# Minibinder design against a bacterial glutaredoxin

Target, bacterial glutaredoxin: MLFMKGTPDMPRCGFSAQTVACLRDAGAEFGAMDILPDPRIRQTLSAHSGWPTIPQLFIDGQLVGGCDIVTELHESGQLRELVKAAA

Starting minibinder: RRQRYKSEEGEDLAPADFLAHAFEKQMAGLMPERWLREFRRRVDEVLERSARAMRRVPEAEEEAVEKEAVREVIALLGRFYMAYLRYLR

Computed backbone of the complex, before any changes:
Amino acid sequence: MLFMKGTPDMPRCGFSAQTVACLRDAGAEFGAMDILPDPRIRQTLSAHSGWPTIPQLFIDGQLVGGCDIVTELHESGQLRELVKAAA
Amino acid sequence: RRQRYKSEEGEDLAPADFLAHAFEKQMAGLMPERWLREFRRRVDEVLERSARAMRRVPEAEEEAVEKEAVREVIALLGRFYMAYLRYLR
Repeated sequence: MLFMKGTPDMPRCGFSAQTVACLRDAGAEFGAMDILPDPRIRQTLSAHSGWPTIPQLFIDGQLVGGCDIVTELHESGQLRELVKAAA
Repeated sequence: RRQRYKSEEGEDLAPADFLAHAFEKQMAGLMPERWLREFRRRVDEVLERSARAMRRVPEAEEEAVEKEAVREVIALLGRFYMAYLRYLR
């Protein structure tokens, strides 16, 4: 589950767009929620996860990280393994 | 302490329930209504278990119980969205 600015087909932030690209390159199917329509969505997520920024990727309800973490996992090949294990 | 958000009816919502409502609002008109009803049913089961667990733990552990409810609801969001994506195919 990806919480992002915009939607996967129309990202509204470069960090969100990069995260989507990494997920697609890894062959992931993922749900997405645009957090922009309601600022309380981000506030709730950040209070829960301790992660201050958007995007935020959750796998099986567990925070994986934001754009930087997802990019690092993708570049190392670990993102593919994570999404394959969750499938 | 715990953050609370108001529903459209003005009721305070636990963080897990708020995220569930945000998902329902996003998917209204997109996902079949039967699936949204099943999603809400699954969420309500999570919230009920969380409320029962909250009564059985010390105040210091209440945050952990609430955090698990949020985790479970986020997992439900992902599963229902994935089912929706496969439905579109």

All structures and binding outcomes here were computed, and none was measured.

Round 1. Swapping P15T/K67A into the binder left its predicted binding about the same. In helix 1, T15 rested against target T44, which the proline had only grazed, while in helix 3, A67 gave up most of the lysine's contact with target H48. Gain and loss may have cancelled. The starting design remained the running best.

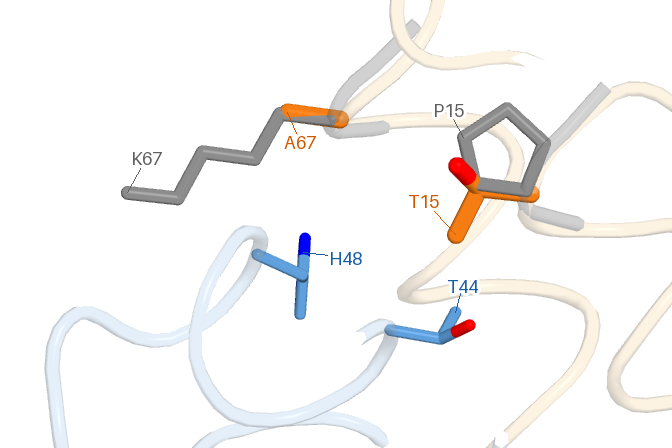
P15T/K67A beside target T44 and H48, with old side chains in gray, new ones in orange and target residues in blue. Each close-up shows one of several predicted models, with close polar atoms joined by dashes; the text goes by what most predictions agree on, which may be fewer bonds.

Round 2. Per the model, binding after D12L/A22M moved upward, and the variant became the running best. M22 in helix 1 kept the alanine's contacts with target M33 and I41 and also reached D38. The longer, flexible side chain plausibly covered this partly nonpolar patch better. Binder position 12, in strand 2, had no stable contact before or after, but neither mutation was tested alone.

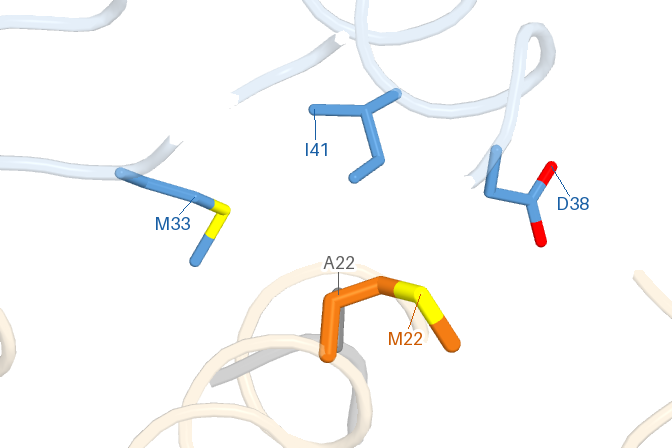
A22M with target M33, D38 and I41.

Round 3. Given V70E, the variant was expected to roughly equal the running best in binding. The glutamate in helix 3 lay against target H48, as the valine had, and added a hydrogen bond to it. Binder I74 also reached that histidine. The cost of stripping water from a carboxylate may have offset these gains, and the variant was set aside.

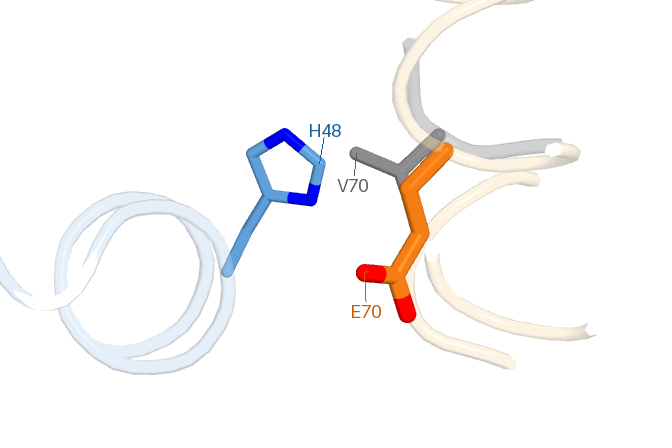
V70E with target H48.

Round 4. Against the running best, the L19Y/L77F variant lost heavily on predicted affinity. Binder L19 in helix 1 had sat against target T44 and L45, and binder L77 in helix 3 against target M1 and F3. The variant could not be placed reliably on the target, so its contacts were unknown. Crowding by the larger rings was one possible cause.

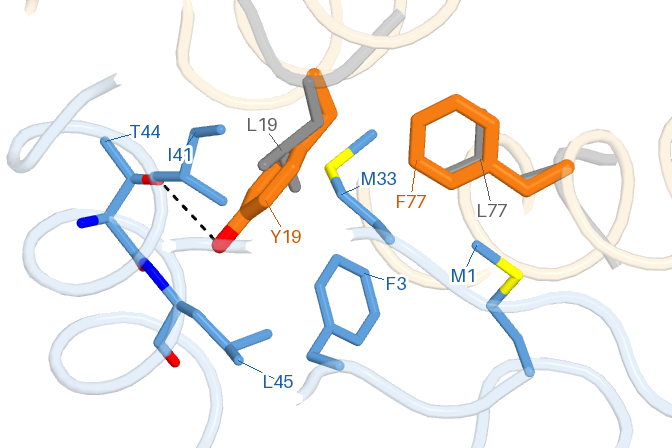
L19Y/L77F with target M1, F3, M33, I41, T44 and L45.

Round 5. Introducing V70F/I74E gave a weaker predicted binder. F70 touched target L45 as well as H48. E74, also in helix 3, hydrogen-bonded to the backbone of target G61, but put a charge against the target's F3 and F58 rings, which probably suited isoleucine better. Binder L19 also shifted from target T44 and L45 to F3. Either mutation could have been responsible.

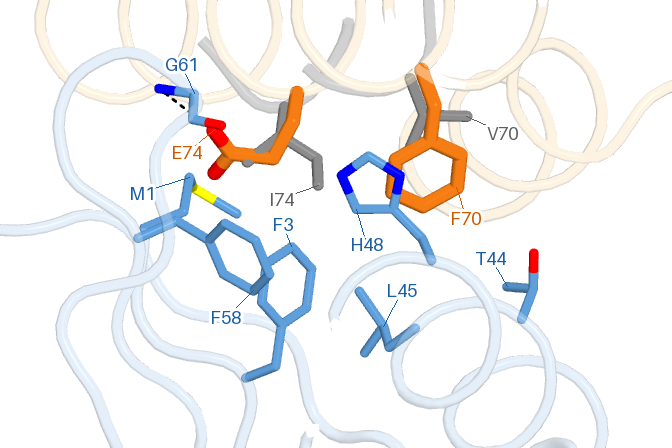
V70F/I74E with target residues including F3, L45, H48, F58 and G61.

Round 6. After L77Y, modelled binding moved downward relative to the running best. The tyrosine kept the leucine's contact with target M1 but traded F3 for M33. Binder L19 lost target L45, and binder Q26 lost both target M33 and its hydrogen bond to the target A32 backbone. The bulky ring seemingly fitted poorly enough to disturb helix 1.

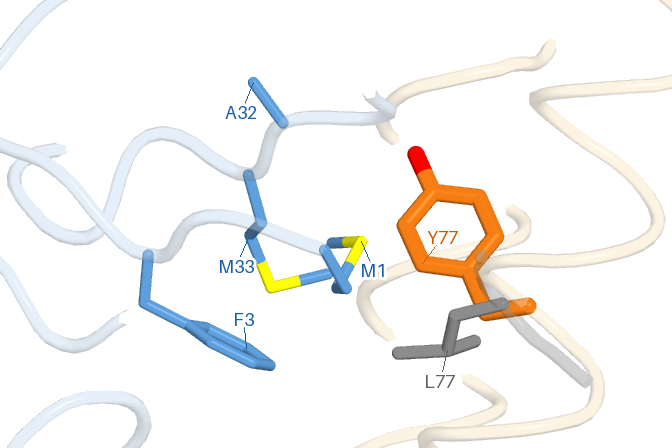
L77Y with target M1, F3, A32 and M33.

Round 7. Given R71Y/R86E, both in helix 3, the variant was expected to fall short of the running best. R71 had hydrogen-bonded to the target D60 backbone and lain along G61 and Q62, whereas Y71 bonded to the target H48 backbone and touched F58. E86 lost the salt bridge to target E29, which probably repelled the new negative charge. The two effects were not separated.

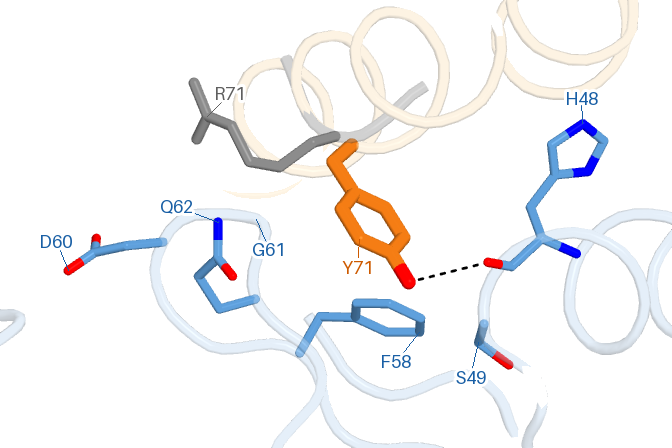
R71Y with target H48, S49, F58, D60, G61 and Q62.

Round 8. The M82R variant won on predicted affinity and became the running best. The methionine in helix 3 had touched target E29 and F30, and the arginine kept only E29. Extra positive charge near that acidic loop residue may have helped, although R82 formed no salt bridge in the model.

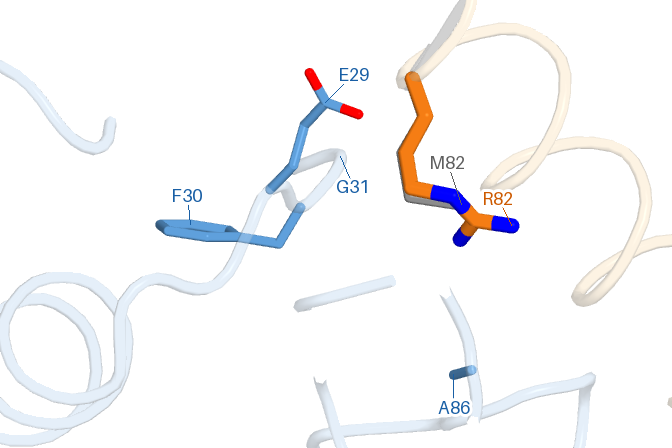
M82R with target E29, F30, G31 and A86.

Round 9. Swapping in L19T left the binder far weaker in prediction. Where the leucine had nestled against target T44 and L45, the threonine only brushed M33 and T44. This single mutation suggested that the site depended on a nonpolar side chain with more reach than a short, polar threonine could offer.

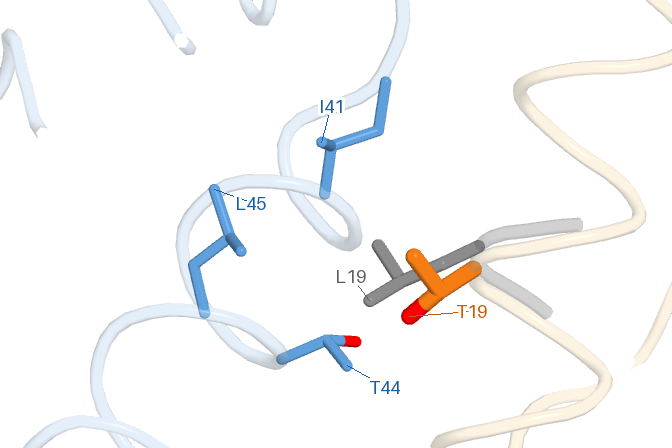
L19T with target I41, T44 and L45.

Round 10. Per the model, binding after L19F/L77F moved downward. F19 kept target T44 and L45 and added F3, while F77 exchanged target F3 for M33, as the tyrosine had in round 6. The drop was smaller than in round 4, hinting that a hydroxyl at binder position 19 was an added burden, though the running best had changed in between.

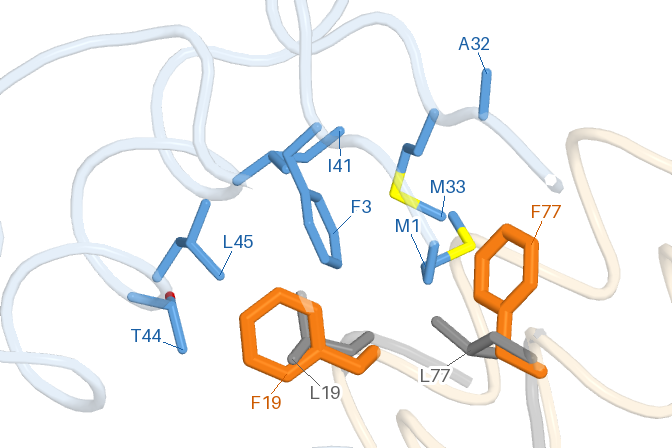
L19F/L77F with target residues including M1, F3, M33, T44 and L45.

Round 11. Given F23M, the variant was expected to about match the running best. The methionine in helix 1 held on to target M33 and also reached M1. Binder Q26 moved its hydrogen bond from the backbone of target A32 to that of D34, and binder L19 lost target L45. Either nonpolar side chain seemed acceptable, and F23 was retained.

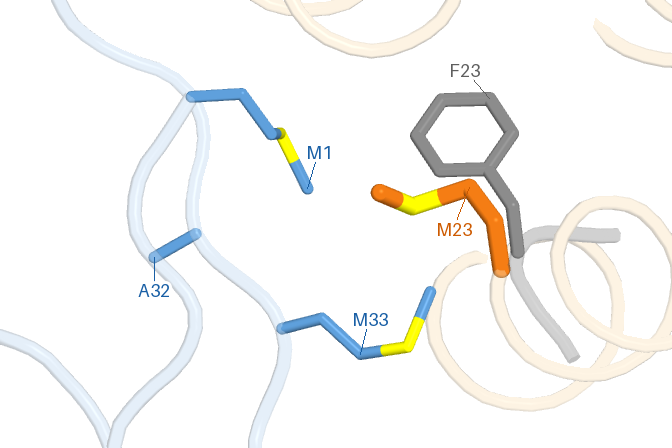
F23M with target M1, A32 and M33.

Round 12. Against the running best, the I74V/L85M variant lost on predicted affinity. V74 met target F3, F58 and G61 just as the isoleucine had, though perhaps less snugly, being a carbon smaller. Farther along helix 3, L85 had leaned on target E29, while M85 only skimmed E29 and F30. Looser packing at either site could have explained the loss.

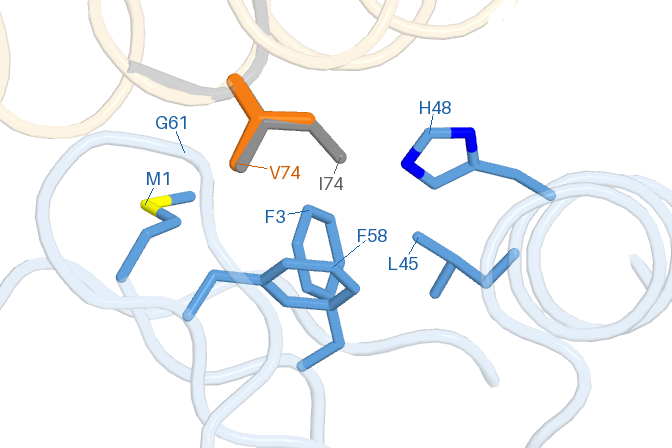
I74V with target M1, F3, L45, H48, F58 and G61.

Round 13. Swapping in M54L/V70E produced a stronger predicted binder, and both mutations were carried forward. E70 again hydrogen-bonded to target H48, and binder I74 gained that histidine while losing target F3. Binder position 54, in helix 2, had no lasting target contact as either residue. Because V70E alone had been neutral on an earlier design, M54L or the combination may have mattered, but the contacts did not show how.

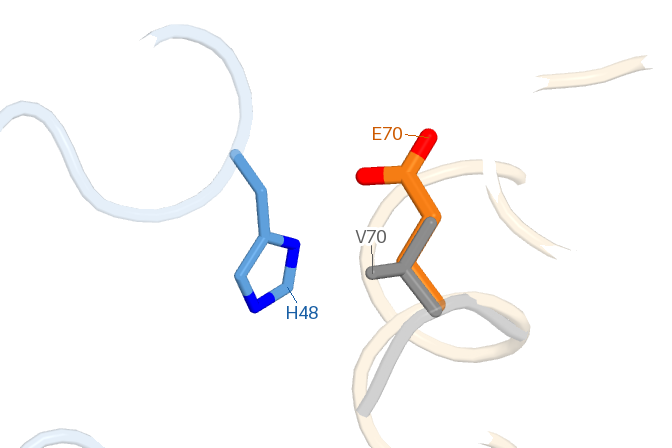
V70E with target H48.

Round 14. After K6A/W35M, computed binding moved upward, making this variant the running best. A6 in strand 1 lost the backbone hydrogen bond that K6 had made to target R40, and position 35 in binder helix 2 made no consistent contact either way. Binder F18 regained target T44, lost in the previous round, but the contacts otherwise left the improvement unexplained.

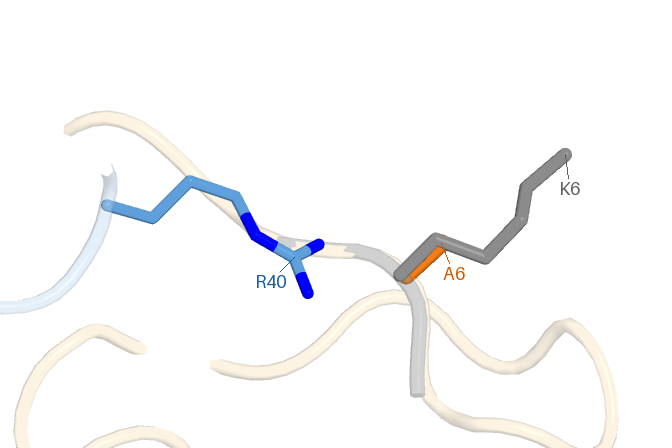
K6A with target R40.

Round 15. Given F18H/M22R, the variant was expected to fall far short of the running best. F18 in helix 1 had covered target R40, I41 and T44. H18 hydrogen-bonded to target D38 and R40 but let go of I41 and T44. R22 kept the methionine's partners and added a salt bridge to target D38, while binder L19 lost target L45. The new polar bonds apparently could not replace nonpolar packing.

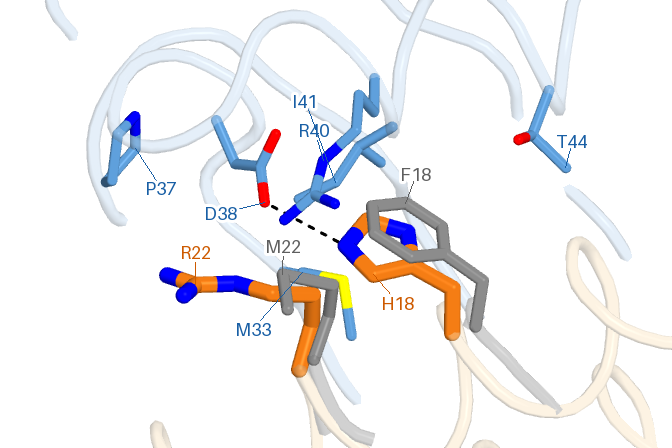
F18H/M22R with target M33, P37, D38, R40, I41 and T44.

Round 16. Against the running best, the F18Y/A75R variant lost on modelled affinity. Y18 kept the ring's contacts and added hydrogen bonds to target D38 and the I41 backbone. R75 in helix 3 lay against target D60, as the alanine had. However, binder Y5 came away from target R40, and binder M22 from target D38. Accommodating the hydroxyl may have cost more than it returned, though A75R could also have contributed.

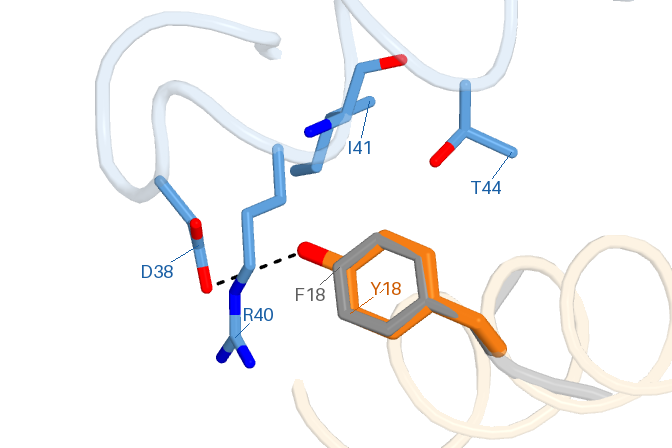
F18Y with target D38, R40, I41 and T44.

Round 17. Swapping in E70V/R82M, which restored two starting residues, left a weaker predicted binder. V70 could not hydrogen-bond to target H48, and M82 regained target F30 but removed a positive charge near E29. The result agreed with the benefit of arginine in round 8, without isolating any effect of position 70. The binder kept E70 and R82.

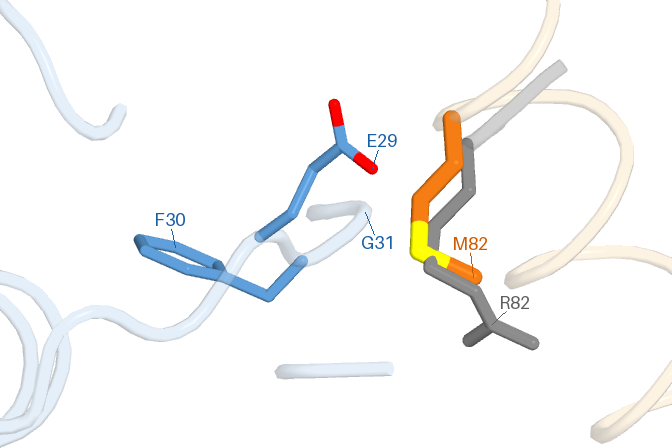
R82M with target E29, F30 and G31.

The best design overall came from round 14 and carried K6A/D12L/A22M/W35M/M54L/V70E/M82R. It was predicted to bind far better than the start, with a confidently modelled interface.

Final sequence: RRQRYASEEGELLAPADFLAHMFEKQMAGLMPERMLREFRRRVDEVLERSARALRRVPEAEEEAVEKEAEREVIALLGRFYRAYLRYLR

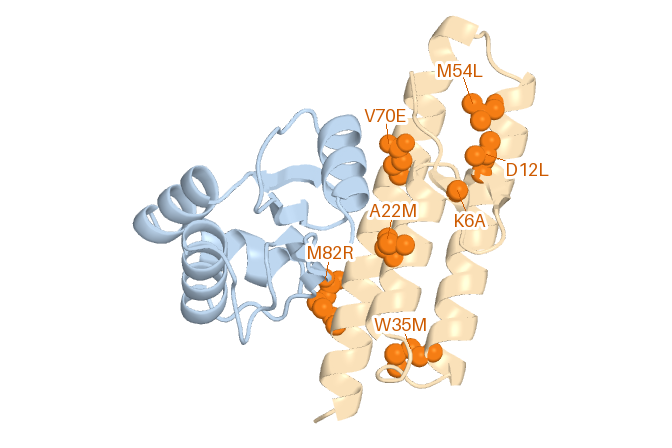
The whole final complex, with the target in pale blue, the binder in pale orange and side chains that differ from the start as orange spheres.

The predictions favored a closely fitted nonpolar core. On binder helix 1, this meant phenylalanine at 18 against target R40, I41 and T44, leucine at 19 against target T44 and L45, and methionine at 22 over target M33, D38 and I41. Binder position 23 accepted phenylalanine or methionine. On helix 3, it meant isoleucine at 74 against target H48, F58 and G61, and leucine at 77 against target M1 and F3.

Around that core, the favored binder had arginines at 82 and 86 facing target E29, and at 71 bonding to the target D60 backbone. Binder Y5, Q26 and E70 supplied hydrogen bonds to target T44, the A32 backbone and H48, respectively, though the first two were never varied and the last was neutral alone.

The predictions argued against a short polar residue at binder position 19 and an aromatic ring at 77. On the weaker evidence of paired mutations, they also disfavored rings at 19 or 71, polar rings at 18, charge at 22 or 74, a smaller residue at 74 and an acid at 86. Extra hydrogen bonds did not improve predicted binding when core packing was lost along with them.